# Side-chain chemistry of a minibinder against a CdiA nuclease domain

A proline-rich loop poses an awkward problem for a binder: it offers apolar rings and backbone carbonyls, but few hydrogen-bond donors. In the target, a tRNA nuclease CdiA C-terminal domain-containing protein from Kaistella, such a loop lies among both acidic and basic side chains. The binder is a helical protein of 76 residues. All structures and binding outcomes here are computed, not measured.

Target sequence: MNLEFEDVYHHNFSLTPEKFLIIDSQKQMNAVYEAIRKNYGGQRSPPIPHVNDDESYVIFKPLLKNSNDVNIKRVYLQNNILMIDVEDFDNPQIAKTIRTAPNVLIKILKKISPQKIDIKYPKQ

Starting binder: MSRRERDLAYRISKAIWEAYVEKGIPLTEETLEEYVRILKEEGFPEELARKVLRVLIELEKEYGPDYHKYFWDRIE

In silico complex, binder last:
Amino acid sequence: MNLEFEDVYHHNFSLTPEKFLIIDSQKQMNAVYEAIRKNYGGQRSPPIPHVNDDESYVIFKPLLKNSNDVNIKRVYLQNNILMIDVEDFDNPQIAKTIRTAPNVLIKILKKISPQKIDIKYPKQ
Amino acid sequence: MSRRERDLAYRISKAIWEAYVEKGIPLTEETLEEYVRILKEEGFPEELARKVLRVLIELEKEYGPDYHKYFWDRIE
């Protein structure tokens, strides 16, 4: 079942100690971004997304293969696993010397409770 | 505030953050008009842009660097 999603932000630092995080409440989102503020030296942080009751946010950490970023091709549920198909993307807004795997934040336009996430690099 | 307006307010906040990172100019009452100009050039509606900017300025004065977590309560 394909899910509608929006690519919200790609962070070049860790947003969570876990492999992924499902965010379902504004309180949870606020807590994530308080940790982000510390990465900016305690001064400022990126703005905190609004969490609607009928949406879920997902943080996941795709591995970089041959690029500095990824594009998200599709998001779908299969056997209660959230499947995320990604592809390599050379982002011109990221310095070519930066090799940090992104922490990707997406918004899914449906409430979800998957058992796990699986990141795929489907053939082109 | 509608979902559409909340989504747009988030995009405006993100553009403000990106301008801050790029230019290093703090957001204050004295720099407000420069941020308004930047947001207008990017195509954002001026009225909502000013609302977001004023909320951010006020919240930073009240709460210091931890102000972002109060944004959605204040702007709604």

Initially, binder helices 1 and 4 meet the target loop running from R44 to H50. All mutations are in the binder, and each variant is built on and compared with the best design so far.

## Variant 1

With R6->M, Y10->R, W17->F and E60->H, predicted association with the target deteriorates sharply. No reliable binding geometry emerges. In helix 1, R6 originally touches target H50, while Y10 and W17 cover the target's prolines; E60 in helix 3 pairs with target R44. Lost ring surface and a lost charge are both plausible causes.

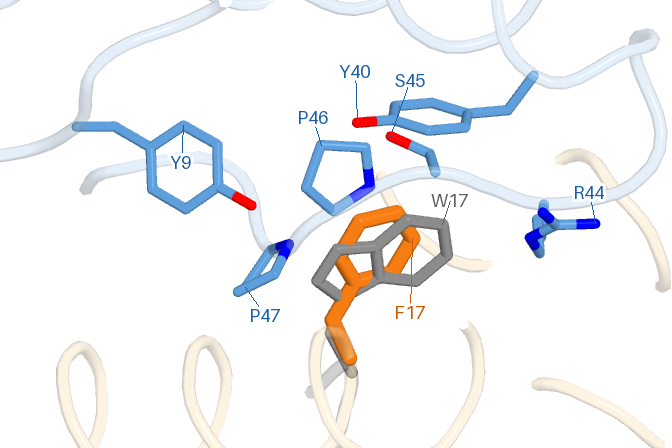
W17->F near target R44, S45, P46 and P47, with the old side chain gray, the new one orange and target residues blue. Here and below, any dashes link polar atoms that lie close in one sampled model; the text follows the consensus of the predictions, so the two can differ.

## Variant 2

For Y10->T, L27->M and D66->E, the prediction is a large loss of affinity. The binder cannot be placed with confidence. Threonine is probably too short to replace a ring spanning target V8 and P47 to P49. However, the salt bridge from D66 to target R37 may also suffer, and loop residue L27, which only grazes target R44, changes too.

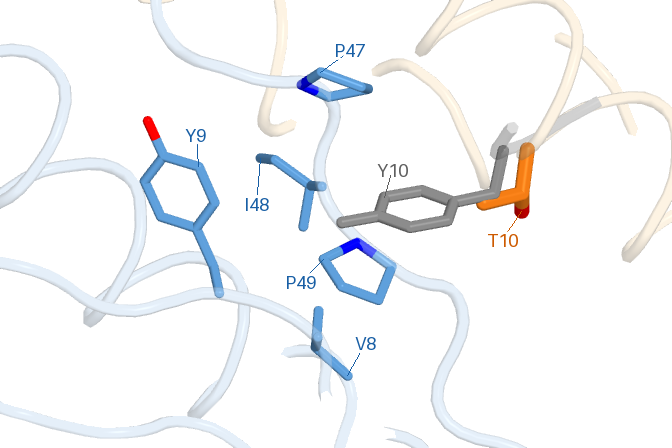
Y10->T near target V8, P47, I48 and P49.

## Variant 3

As far as predicted binding goes, K69->F is beneficial. In helix 4, the lysine touches only target N30, whereas phenylalanine also reaches target Y33, E34, S45 and I48. The ring appears to fill a space between the target's helix and loop, outweighing a lost hydrogen bond from binder Y67 to target R44. K69->F is carried forward.

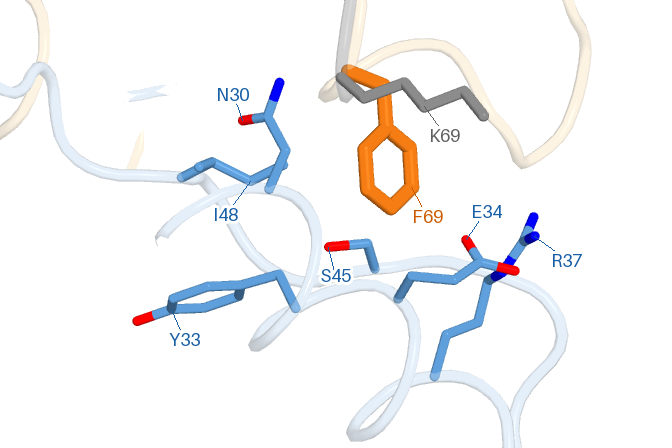
K69->F among target N30, Y33, E34, R37, S45 and I48.

## Variant 4

Against the best design so far, P65->Q, D66->A, Y67->Q and W72->S together give much weaker modelled binding. The binder shifts, and none of these positions in or just before helix 4 keeps a stable contact. Gone are the contacts with target Q43 and R44, the salt bridge to target R37, and the tryptophan's hydrogen bond to the target I48 backbone.

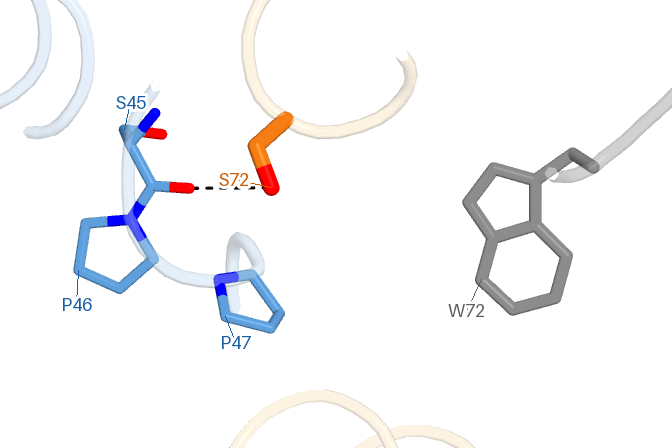
W72->S near target S45, P46 and P47, with the old binder superposed on the new pose.

## Variant 5

R3->K is worth a look because it leaves predicted binding about the same. Arginine in helix 1 forms salt bridges with target D54 and E55; lysine keeps the D54 pairing and rests against target N52 and E55. Either cation seems to suit this acidic patch. The mutation is not retained here.

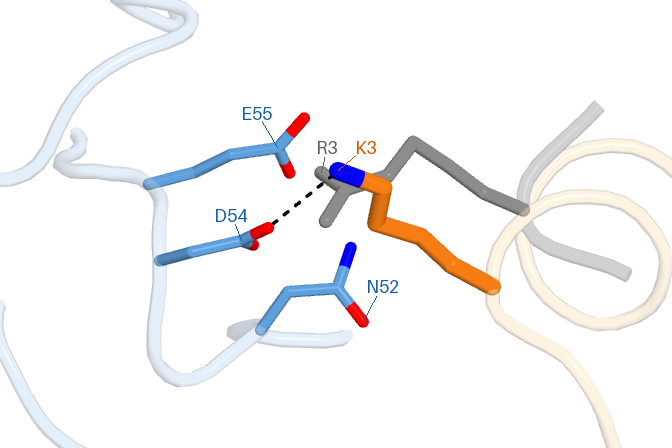
R3->K beside target N52, D54 and E55.

## Variant 6

The affinity of the R3->L, K14->I, P65->G, D66->V variant is estimated to be far below that of the best design so far. L3 and V66 still touch the target but cannot pair with target D54, E55 or R37. I14 gives up a hydrogen bond to the target V8 backbone, and G65 makes only glancing contact. Removing salt bridges on both flanks is a likely cause.

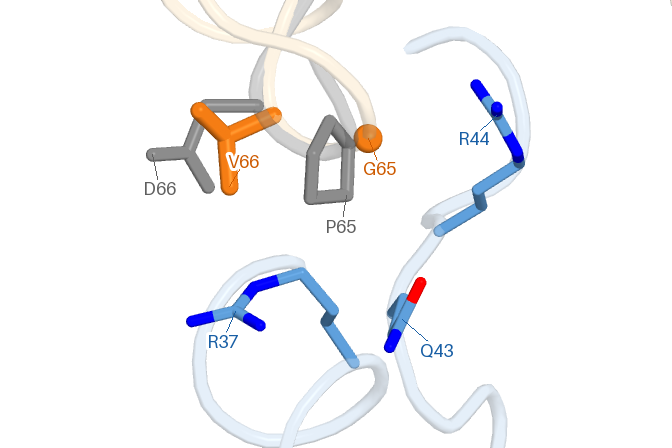
P65->G and D66->V near target R37, Q43 and R44.

## Variant 7

With Y10->F, S13->R, H68->F and F69->H, predicted association deteriorates. F10 keeps the tyrosine's contacts and adds target Y9, and R13 stays against target P47. F68 loses the hydrogen bond to the target S45 backbone, while H69 bonds to target E34 but leaves Y33, S45 and I48. The damage may therefore lie in helix 4, though no mutation is isolated.

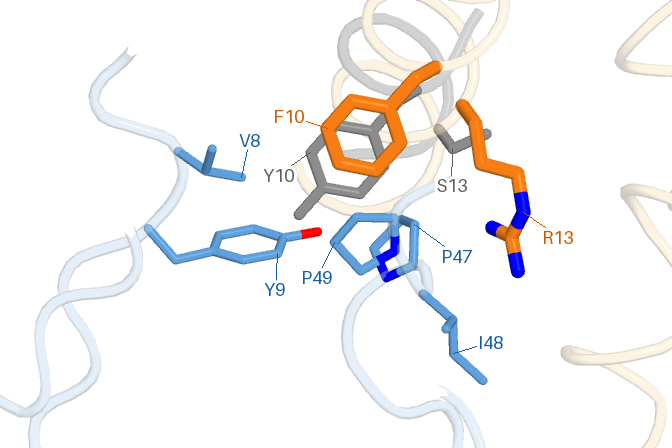
Y10->F and S13->R near target V8, Y9, P47, I48 and P49.

## Variant 8

For W17->I, E18->Y, D66->Q and H68->S, a large loss of affinity is predicted. Isoleucine covers less of the target loop than tryptophan, losing R44 and P47. Q66 forfeits the salt bridge to target R37, and S68 bonds to target S45 but loses P46 and I48. New contacts from Y18 to target Y9 and Q93 apparently cannot compensate.

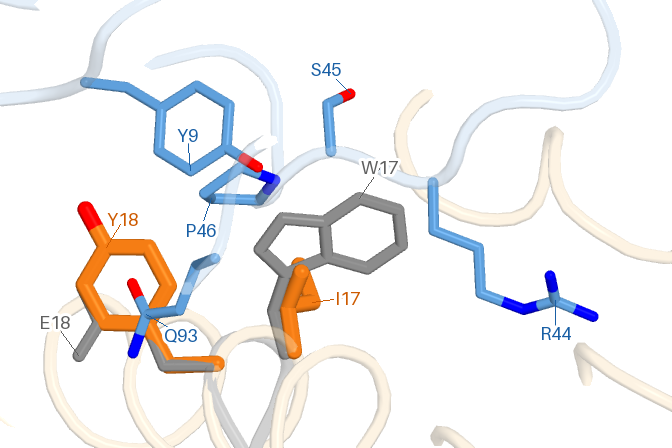
W17->I and E18->Y near target Y9, R44, P46 and Q93, with the old binder superposed on the new pose.

## Variant 9

S13->Y is detrimental to predicted binding. Both side chains touch only target P47, so the larger one gains no partner. Meanwhile, binder H68 loses its hydrogen bond to the target S45 backbone, and binder P65 leaves target Q43 and R44. Bulk at this helix 1 position may disturb neighboring contacts, which would also fit S13->R in variant 7.

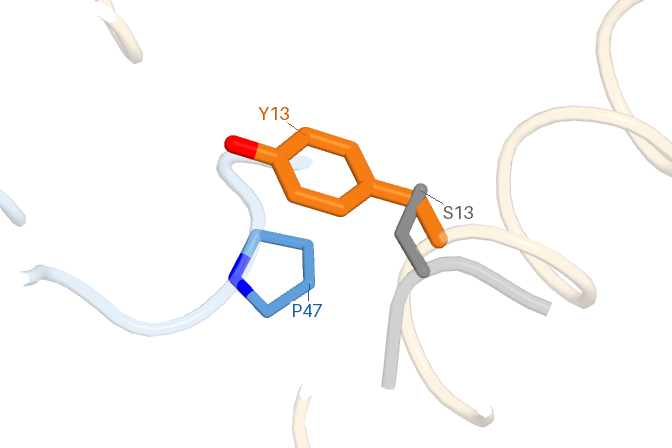
S13->Y beside target P47.

## Variant 10

Compared with the best design so far, Y10->I, E60->Q and W72->F make modelled binding much weaker. No dependable complex results. Isoleucine lacks the flat ring that lay over target P47 and P49, glutamine lacks the charge that paired with target R44, and phenylalanine lacks the indole NH that bonded to the target I48 backbone. Any of these could matter.

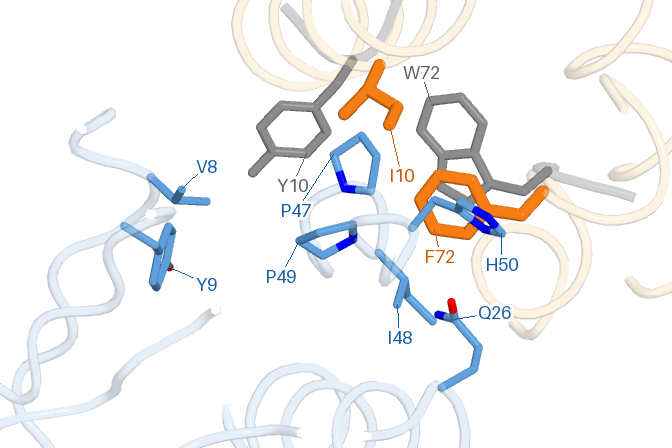
W72->F and Y10->I near target V8, P47, I48, P49 and H50.

## Variant 11

K14->L is notable for hardly moving predicted binding. Lysine in helix 1 bonds to the target V8 backbone and touches Y9, whereas leucine leans on target P47. The hydrogen bond seems dispensable, or is offset by the apolar contact. K14 stays.

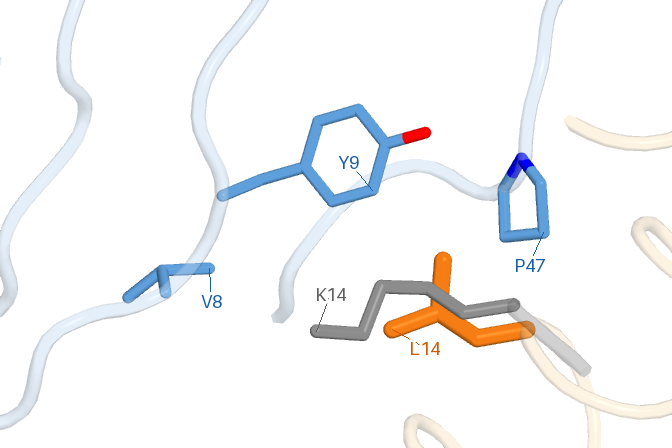
K14->L near target V8, Y9 and P47.

## Variant 12

With R6->D, D7->S, Y10->H and Y20->W, estimated affinity falls far below that of the best design so far. D6 hydrogen-bonds to target H50 and N52, and S7 to target E6 and K107, although the K107 salt bridge disappears. H10 loses target V8 and I48, and W20 loses the hydrogen bond to target R44. The new polar contacts seem a poor exchange.

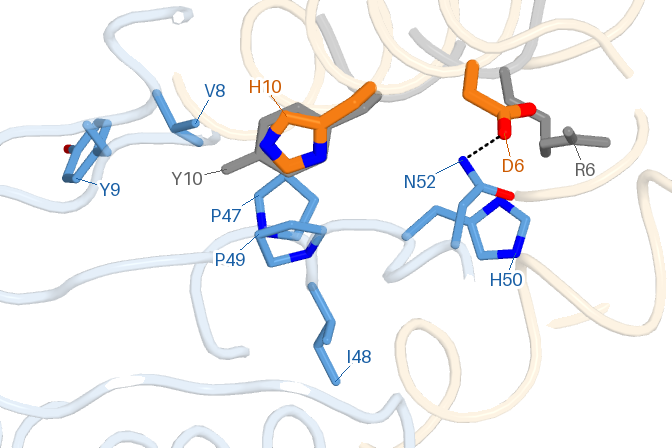
Y10->H and R6->D near target V8, P47, P49, H50 and N52.

## Variant 13

With R3->K, P65->G and H68->Q, predicted association improves. K3 maintains the salt bridges to target D54 and E55. G65 trades contacts with target Q43 and R44 for a backbone hydrogen bond to target R37, and Q68 lies along target S45 to I48 without histidine's hydrogen bond. Since R3->K alone is neutral, the gain probably involves the other mutations, perhaps through a closer fit of helix 4. All three are carried forward.

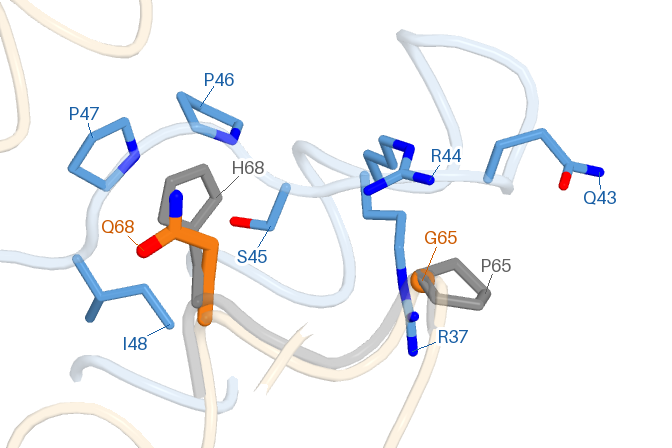
H68->Q and P65->G near target R37 and the loop from Q43 to I48.

## Variant 14

For D7->S, Y10->F, R11->Y and E42->K, the prediction is a gain of affinity. S7 gives up a salt bridge to target K107 but removes a negative charge near target E55. F10 adds target V8 and Y9 to the tyrosine's contacts, and Y11 bonds to target E6 where arginine had no lasting partner. Position 42, in helix 2, has no persistent contact either way, and the G65 hydrogen bond is lost. Credit cannot be apportioned, and all four are kept.

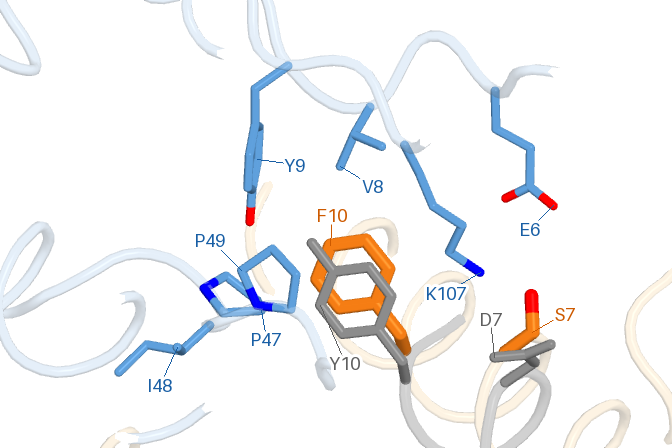
Y10->F and D7->S near target E6, V8, Y9, P47, P49 and K107.

## Variant 15

The combination of F10->L, Q68->I and E76->D is strongly detrimental to predicted binding. The model finds no trustworthy arrangement. Terminal E76 only brushes target H50, so suspicion falls on F10 and Q68, which both contact target P47 and I48. Branched aliphatic side chains may fit this surface poorly.

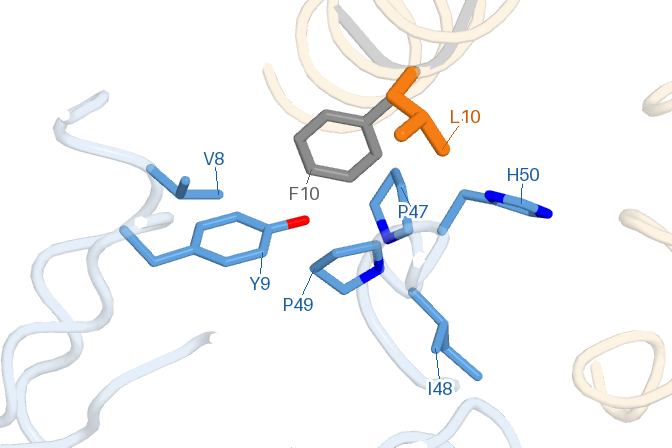
F10->L near target V8, Y9 and P47 to H50, with the variant superposed on the earlier design's pose.

## Variant 16

Relative to the best design so far, F10->W gives weaker modelled binding. Tryptophan gains a hydrogen bond to the target P47 backbone but loses target Y9 and I48. This single mutation suggests that ring fit matters more here than an extra polar bond.

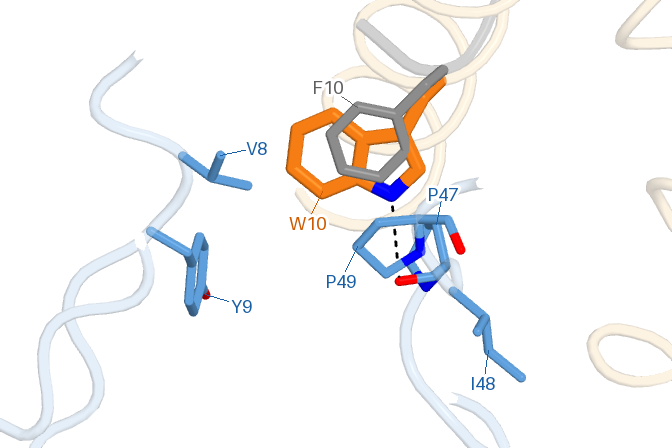
F10->W among target V8, Y9, P47, I48 and P49.

## Variant 17

Together, K3->Y, F10->I and W17->T severely impair predicted binding. The binder's placement becomes uncertain. The mutations remove the cation facing target D54 and E55, along with the helix 1 rings covering target R44 to P49, and their effects cannot be separated.

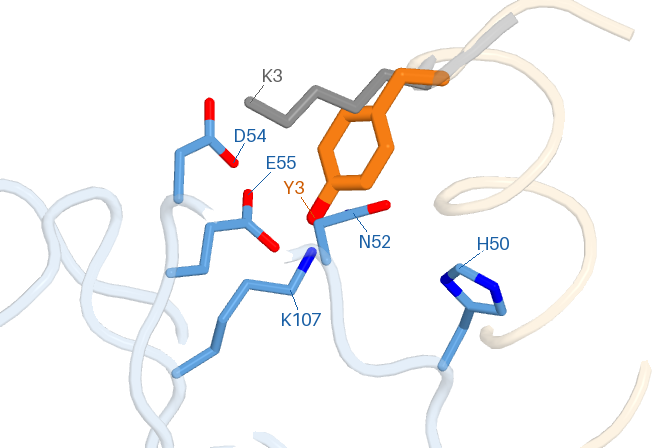
K3->Y near target N52, D54 and E55, with the variant superposed on the earlier design's pose.

## Variant 18

The Y11->Q, K14->Y, Q68->N variant is estimated to have far lower affinity than the best design so far. Q11 loses the hydrogen bond to target E6, while Y14 keeps target Y9 and adds P47. The shorter N68 bonds to the target S45 backbone but no longer reaches I48. Binder K3, F10 and W17 also shed contacts, suggesting a wider loosening.

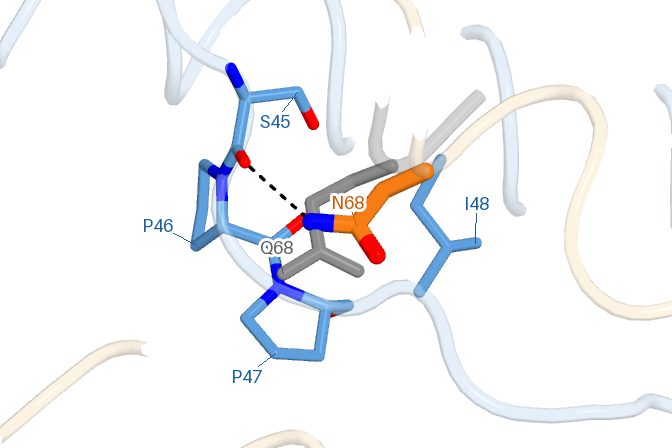
Q68->N beside target S45, P46, P47 and I48.

## The final design and what the target favors

The best design overall is variant 14, which carries R3->K, D7->S, Y10->F, R11->Y, E42->K, P65->G, H68->Q and K69->F. Its interface is modelled with confidence, and its predicted binding is far better than that of the start.

Final binder: MSKRERSLAFYISKAIWEAYVEKGIPLTEETLEEYVRILKEKGFPEELARKVLRVLIELEKEYGGDYQFYFWDRIE

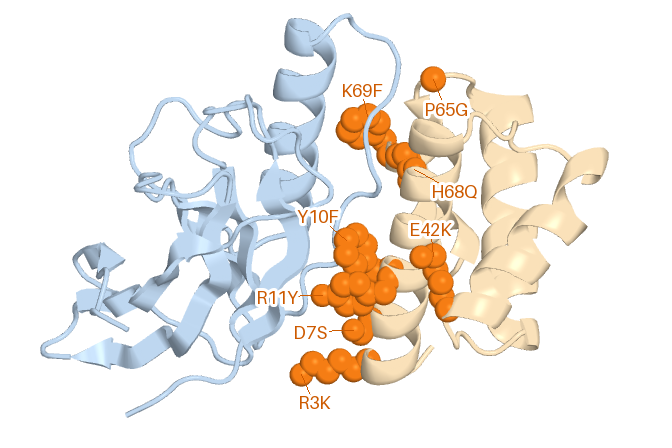
The final complex, with the target pale blue, the binder pale orange and side chains that differ from the start as orange spheres.

The predictions favor aromatic coverage of the target's proline-rich loop. Binder F10 spans target V8, Y9 and P47 to P49, W17 covers target R44 to P47, and W72 bonds to the target I48 backbone. F69 bridges the target's helix and loop, and is the only gain traced to a single mutation. Glutamine at binder position 68 follows the loop, and a small residue suits position 13.

Around this core, the predictions favor complementary charge: lysine or arginine at binder position 3 for target D54 and E55, and acids at 60 and 66 for target R44 and R37. Binder Y11 and Y20 add hydrogen bonds to target E6 and R44, while position 14 tolerates leucine.

The changes to avoid are bulk at position 13 and tryptophan at position 10, each predicted to weaken binding on its own. Shrinking the core rings or neutralizing the flanking charges also looks unfavorable, although that evidence comes only from combined mutations. A new hydrogen bond is not expected to repay the loss of close contact with the loop.